# Reading the interface of a minibinder for a gamma carbonic anhydrase family protein

The target is a gamma carbonic anhydrase family protein from Eubacteriales, and the sequence used may be just one domain of it. The site combines loops, short stretches of strand and a helical region near the C-terminus. The binder is a 71-residue miniprotein.

Target sequence: MFYPANGKSPQLSPTARIAQGARLVGQVQLMENSSVWYNAVLRADNAPITIGEGSNVQDNCTLHTDPNYPITVGKEVSIGHGAILHGCTVGDHCTIGMGAILLNGAVIEENCLIAAGALVTQNTVVPAGSLVIGSPAVVRRSLREEEILHLQSAAQEYVHAAAEQLDCPQR

Starting binder: GDSGAELSEEEREELRESRRRRREFFKDMIREFKEGGDDEDAEQLLQFFFMFPPDPDSEEFKEEAEEIMRQ

Every structure and outcome here is a model's prediction, and none has been checked by experiment. Each step alters the parent, meaning the best design so far, and is compared with it.

## Helix 2 and the target's loops

What follows from p.Asp38Tyr/p.Phe50Gln/p.Met51Lys? The predicted effect is strongly negative, and the binder can no longer be placed reliably. In the parent, Asp38 forms a salt bridge with target Arg140, Phe50 rests on target Met98, and Met51 lies among target Gln58, Ser78, Gly80, Thr95 and Met98. Losing the bridge or putting a charge in that enclosed spot could each be costly, but the changes cannot be separated.

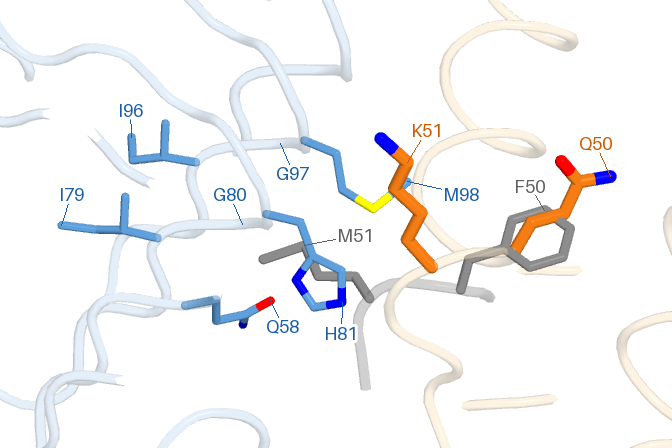
Binder p.Phe50Gln/p.Met51Lys overlaid on the parent's pose near target Gln58, Gly80, His81 and Met98, with old side chains gray, new ones orange and target residues blue. Dashes in these pictures mark polar contacts in a single prediction; only those that persist from model to model count as bonds in the text.

What about p.Met51Gln alone? The modelled interface improves, and this becomes the parent. Binder Gln51 lies against target Gly80 and Gly97, keeps the backbone hydrogen bond to target Tyr158, and adds hydrogen bonds to the backbone of target Ile96 and Met98. Glutamine has roughly methionine's reach but ends in a neutral amide, which probably suits these exposed backbone groups. The gain comes even though binder Asp2 loses its salt bridge to target Arg17.

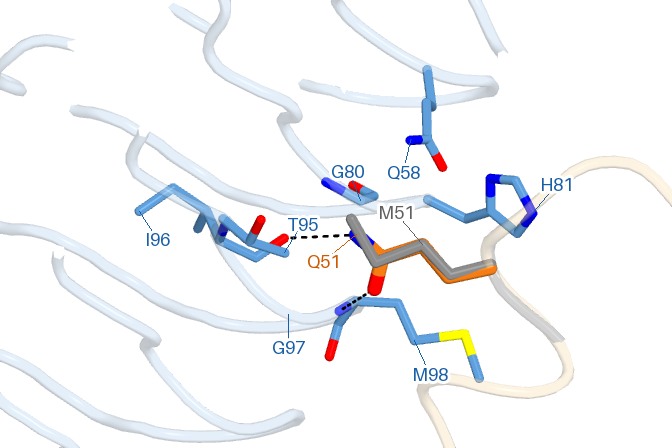
Binder p.Met51Gln among target Gly80, Ile96, Gly97 and Met98.

How does p.Leu7Met/p.Asp38Leu/p.Phe50Leu fare? It scores far below the parent. Binder Leu7 had touched target His160, Asp38 had paired with target Arg140, and Phe50 had made a backbone hydrogen bond to target His81. None of the replacements keeps a lasting contact. Leucine cannot form a salt bridge, though that loss may be only part of the cause.

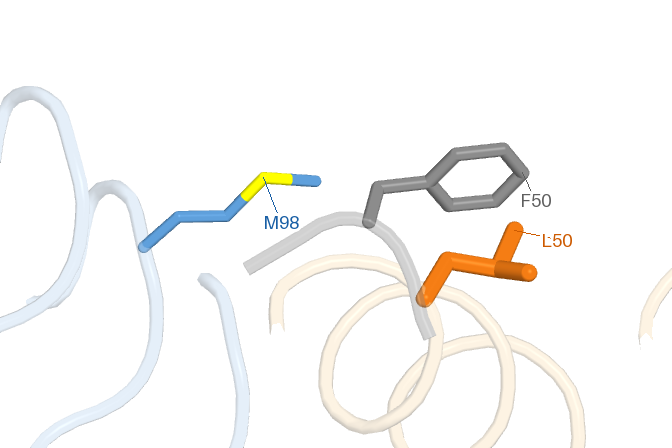
Binder p.Phe50Leu beside target Met98.

Where does p.Phe25Asn/p.Phe48Ile/p.Gln51Glu lead? It is predicted to be severely damaging, with no dependable binding mode. The parent's Phe25 covers target Glu147 and His150, and its Phe48 covers target Thr95, Gly97, Leu113 and Ala115. Both rings go, and glutamate at binder position 51 cannot donate hydrogen bonds as the amide does. Any of these could contribute.

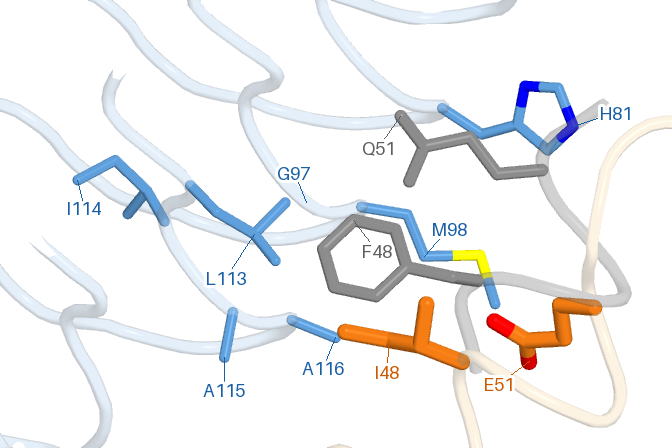
Binder p.Phe48Ile/p.Gln51Glu overlaid on the parent's pose near target Gly97, Met98, Leu113 and Ala115.

## Helix 1 and the target's strands

What does p.Phe33Asp do? The modelled interface deteriorates sharply, and the binder's position becomes uncertain. Binder Phe33 sits on target Leu131, Ile133 and Arg140. An acid might seem a good partner for the arginine, but the result suggests that this spot needs a large nonpolar surface to cover the leucine and isoleucine.

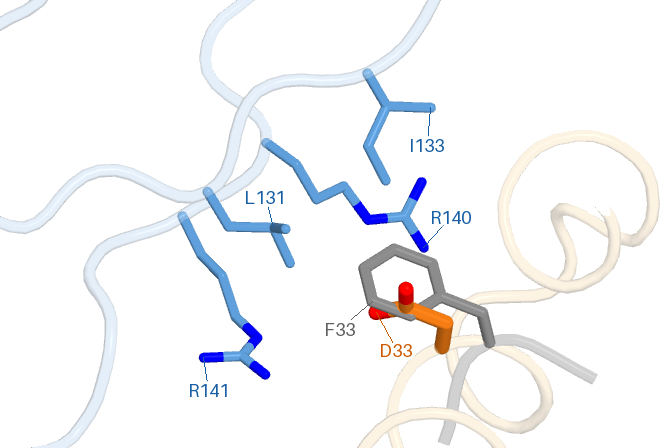
Binder p.Phe33Asp near target Leu131, Ile133 and Arg140.

And next door, p.Glu32Asn? This too scores far below the parent and yields no trustworthy placement. Binder Glu32 makes salt bridges with target Arg141 and Arg144, while lying near the like-charged target Glu147. Asparagine is shorter and neutral, so the bridges apparently matter more than any relief from repulsion.

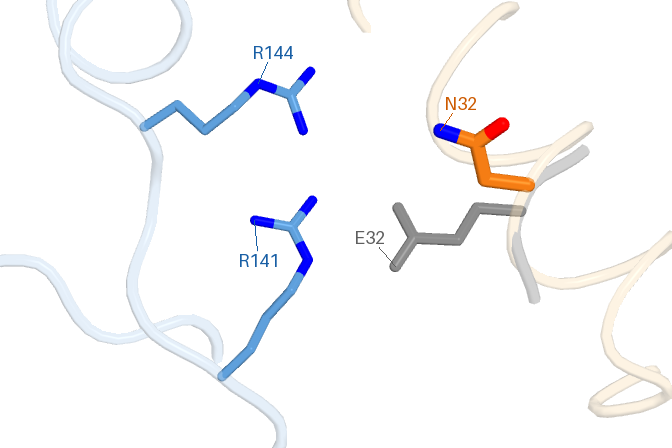
Binder p.Glu32Asn near target Arg141 and Arg144.

## Along helix 2

How does the interface respond to p.Gln44Ala/p.Leu45Ile/p.Phe52Glu? The predicted effect is strongly positive, and all three changes are carried forward. Binder Gln44 had leaned on target Ile133, whereas Ala44 only grazes it and target Ala115 and Ala116. Binder Ile45 keeps leucine's contact with Ile133, and Glu52 merely brushes target Ala154 and Tyr158, where phenylalanine had rested.

In helix 1, binder Ser18 and Arg22 gain hydrogen bonds to target His150. Removing bulk may let the binder settle differently, but no single change can take the credit.

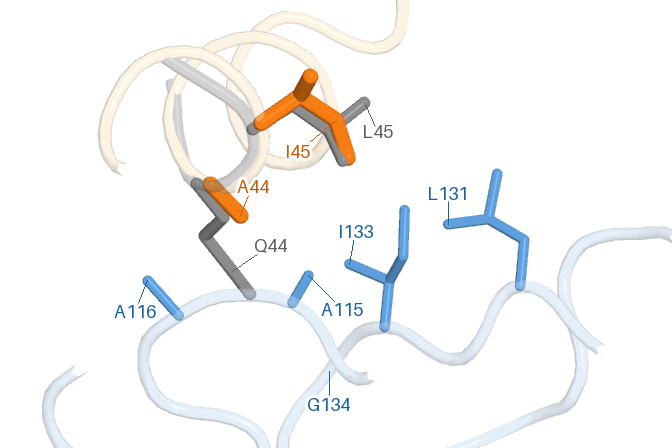
Binder p.Gln44Ala/p.Leu45Ile near target Ala115, Ala116, Leu131 and Ile133.

What happens with p.Phe50Leu by itself? It scores below the new parent. Binder Phe50 only skims target His81 and Met98, while Leu50 lies against Met98 and makes a backbone hydrogen bond to His81. These added contacts do not explain the decline.

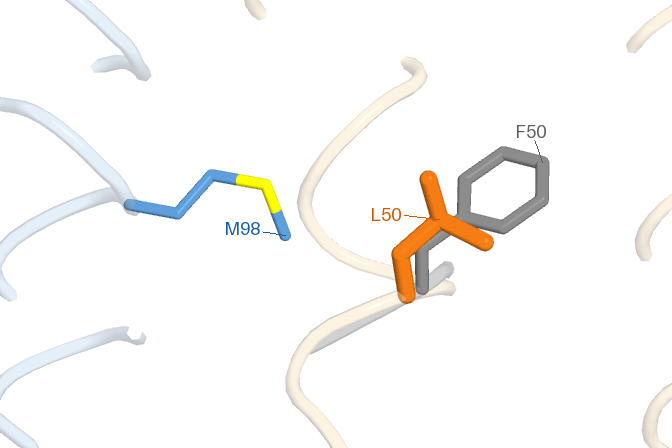
Binder p.Phe50Leu next to target Met98.

How does p.Gln51Arg compare? It is predicted to be very damaging, leaving the docking unresolved. Binder Gln51 fits against target Gly80 and Gly97 while bonding to the backbone of target Ile96 and Met98. Arginine can donate hydrogen bonds too, but is probably too long or too charged for this recess. The earlier lysine and glutamate variants fit that reading, although both carried other changes.

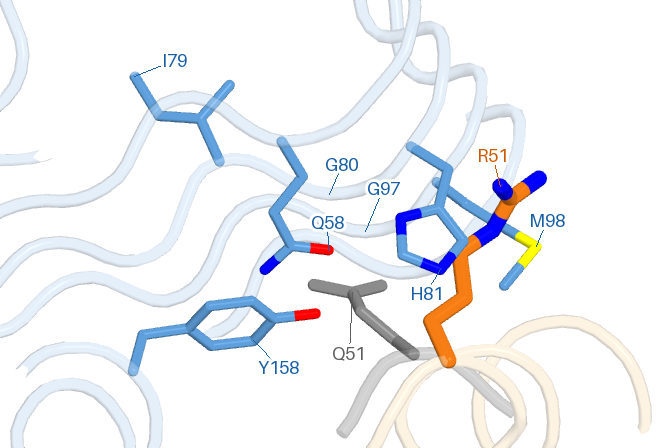
Binder p.Gln51Arg overlaid on the parent's pose near target Gly80, Gly97, Met98 and Tyr158.

## Across both helices and the N-terminal loop

What is the effect of p.Phe26Leu? The modelled interface deteriorates. Binder Phe26 reaches target Leu151, whereas leucine finds no regular partner. Binder Arg22 also loses its bond to the backbone of target His150, and binder Gln51 loses contact with target Gly80 and Gly97. The ring's reach may help seat the binder as a whole.

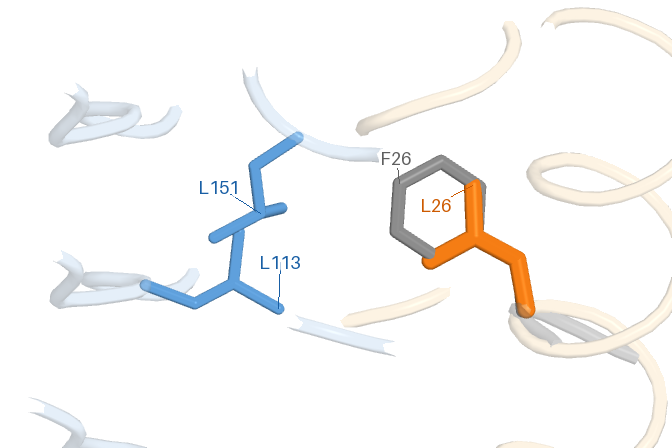
Binder p.Phe26Leu near target Leu113 and Leu151.

What comes of p.Leu7Ile? It is predicted to be tolerated, with no real gain, so the parent stays. Both side chains touch target His160 from the binder's loop, suggesting that the exact branching matters little here.

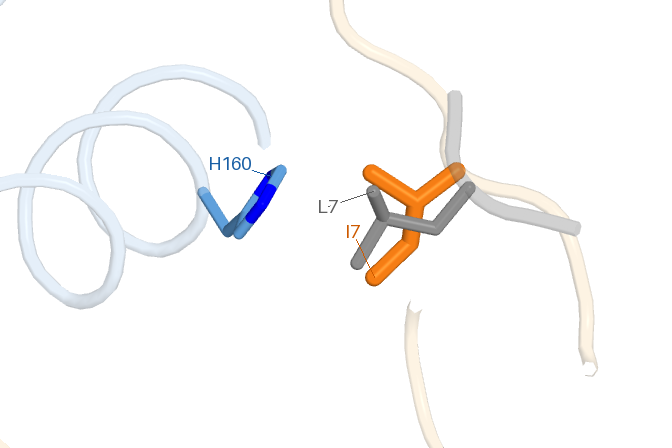
Binder p.Leu7Ile beside target His160.

How does p.Phe26Tyr/p.Gln47Gly turn out? The pair is predicted to be advantageous and enters the parent. Binder Tyr26 preserves the aromatic contact with target Leu151. Binder Gln47 had pressed against target Met98 and Ala116, which glycine scarcely reaches.

Binder Ala44 now forms a backbone-to-backbone hydrogen bond with target Ala116, and binder Phe48 trades target Gly97 for Ile114. Glycine usually destabilizes a helix, yet here it may allow a closer approach. Its contribution cannot be separated from the tyrosine's.

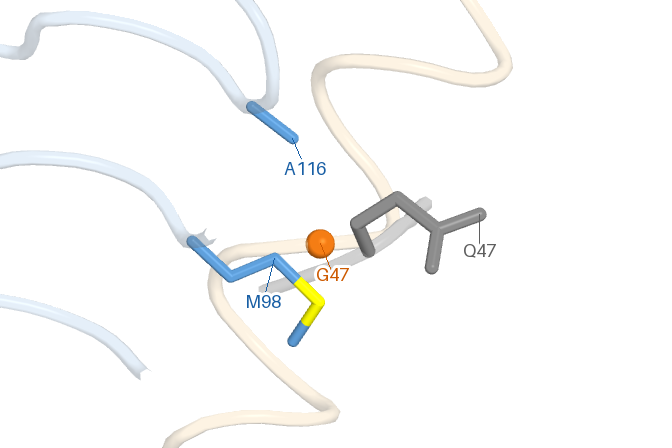
Binder p.Gln47Gly near target Met98 and Ala116.

What does p.Asp41Glu bring? It scores level with the parent and is not kept. Either acid on the binder touches target Ile133 and forms a salt bridge with target Arg140. The longer glutamate also lies along the arginine, to no evident benefit.

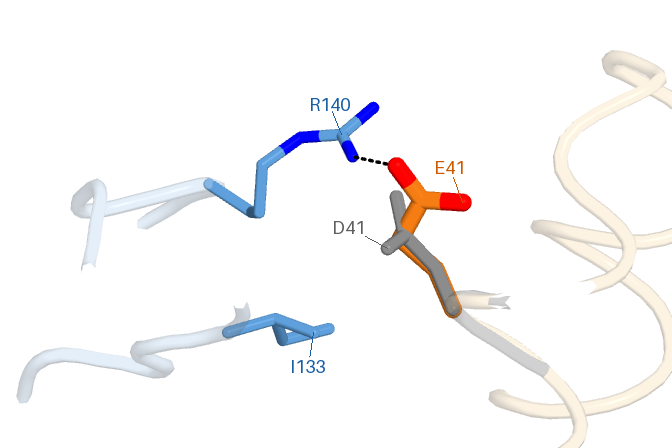
Binder p.Asp41Glu near target Ile133 and Arg140.

And p.Gly4Pro/p.Met29Ile? The predicted effect is neutral, leaving the parent in place. Binder Pro4 meets target Val159 and Ala163, where glycine made only glancing contact. Binder Ile29 gives up methionine's firm contact with target Leu113 and Glu147, but binder Phe25 and Tyr26 now reach Leu113. Gains and losses may cancel.

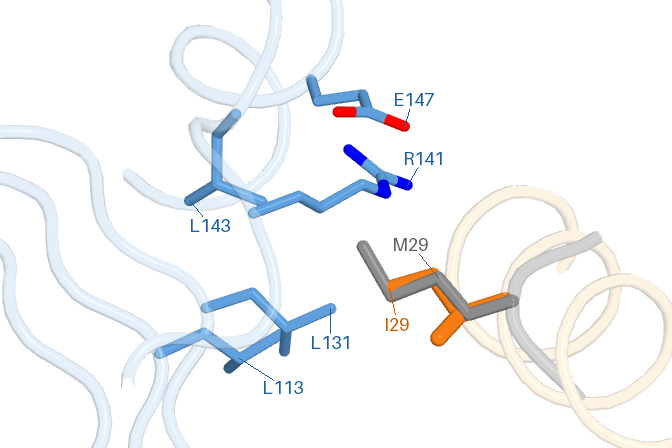
Binder p.Met29Ile near target Leu113, Leu131 and Glu147.

What results from p.Phe25Lys/p.Tyr26Phe/p.Phe33Thr? The design falls far below the parent, and the binder shifts. Binder Lys25 holds none of phenylalanine's contacts with target Glu146, Glu147 and His150, despite the nearby acids. Binder Thr33 leaves target Leu131, Ile133 and Arg140, and the ring at position 26 moves from target Leu151 to His150. Since Phe26 served in earlier parents, losing the other two rings is the likelier cause.

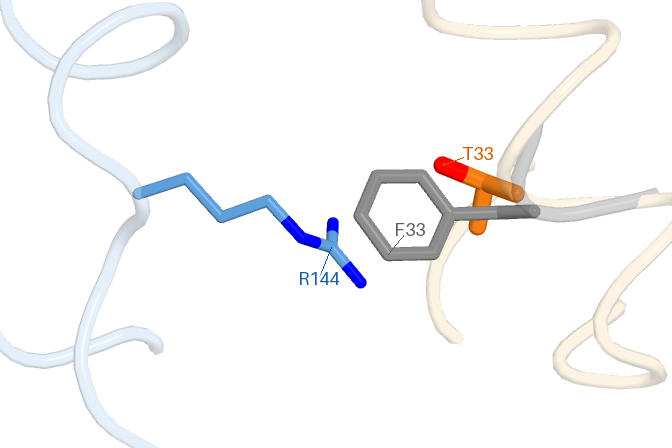
Binder p.Phe33Thr near target Arg144, with the parent overlaid on the variant's pose.

## The middle of helix 2 and the N-terminal loop

How does p.Phe48Tyr score? Its predicted effect is negative. Binder Tyr48 keeps the ring's contacts with target Thr95, Leu113, Ile114 and Ala115, and adds hydrogen bonds to the backbone of the last three. However, binder Ala44 loses its backbone bond to target Ala116. Making room for the hydroxyl may cost more than the new bonds return.

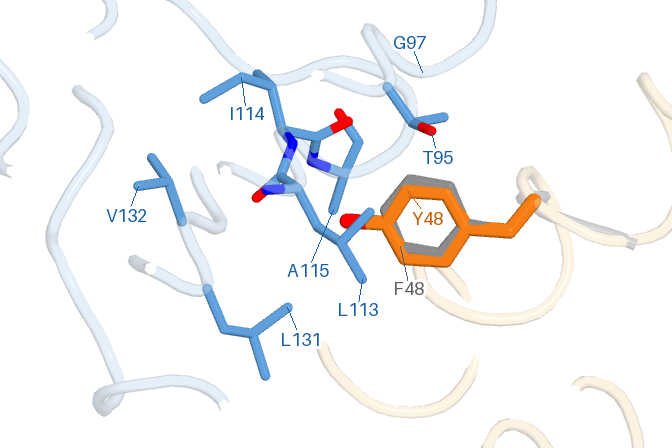
Binder p.Phe48Tyr among target Thr95, Leu113, Ile114 and Ala115.

What about p.Gly4Pro/p.Glu6Asn? The modelled interface is essentially unchanged in quality, and the parent stays. Binder Pro4 touches target Val159, where glycine had only brushed target Arg17 and Ala163. Neither residue at binder position 6 engages the target consistently, so this stretch seems peripheral.

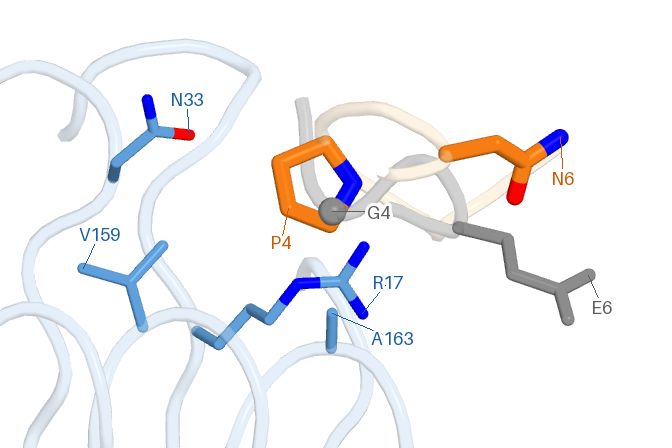
Binder p.Gly4Pro/p.Glu6Asn near target Arg17, Val159 and Ala163.

Where does p.Leu7His/p.Ala44Leu/p.Phe48Leu land? It is predicted to be tolerated, but brings no advance and is not adopted. Binder His7 lets go of target His160. Binder Leu48 retains target Leu113 and Ala115 but loses Thr95 and Ile114, while binder Leu44 keeps the backbone bond to target Ala116 and adds side-chain contact with Ala116 and Ile133. Extra bulk at position 44 may offset the smaller residue one turn along.

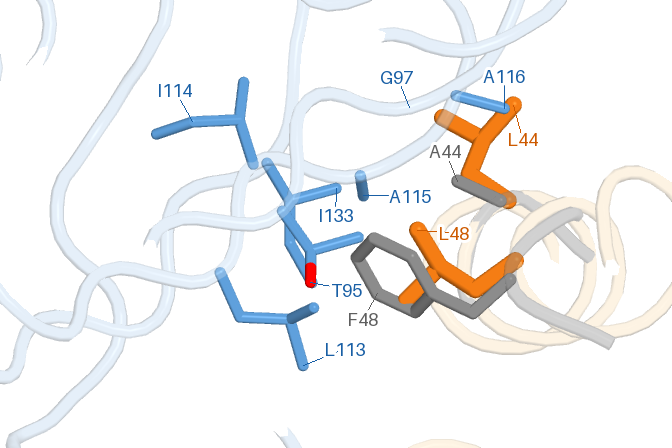
Binder p.Ala44Leu/p.Phe48Leu near target Leu113, Ala115, Ala116 and Ile133.

## The whole interface

The best design carries p.Phe26Tyr/p.Gln44Ala/p.Leu45Ile/p.Gln47Gly/p.Met51Gln/p.Phe52Glu. It scores far above the starting binder, and its interface is predicted with confidence.

Final binder: GDSGAELSEEEREELRESRRRRREFYKDMIREFKEGGDDEDAEAILGFFFQEPPDPDSEEFKEEAEEIMRQ

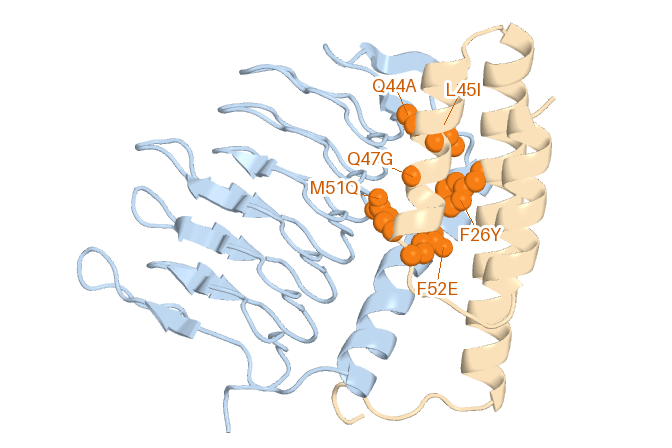
The final complex, with the target pale blue, the binder pale orange and side chains that differ from the start shown as orange spheres.

The predictions favor a nonpolar center with acidic neighbors. Binder Phe33 and Ile45 cover target Leu131 and Ile133, and binder Phe48 covers the patch around target Leu113 and Ala115. Alongside, binder Glu32 pairs with target Arg141, while Asp38 and either acid at position 41 pair with target Arg140.

Against the target's helical region, the models favor aromatic rings at binder positions 25 and 26, although the evidence for 25 comes only from combined changes. Binder Ser18, Arg19 and Arg22 supply polar contacts to target His150, Ser153 and Glu157, but are never varied. In the recess by target Gly80 and Gly97, the preferred residue is a neutral glutamine at binder position 51. Small residues at binder positions 44 and 47 accompany the gains, though leucine at 44 is tolerated together with leucine at 48.

The predictions argue against a charge at binder position 51, a small polar residue at 33, loss of the acid at 32, leucine at 26 or 50, and tyrosine at 48. The binder's N-terminal loop appears to offer little to gain, and added contacts alone do not reliably make a design score better.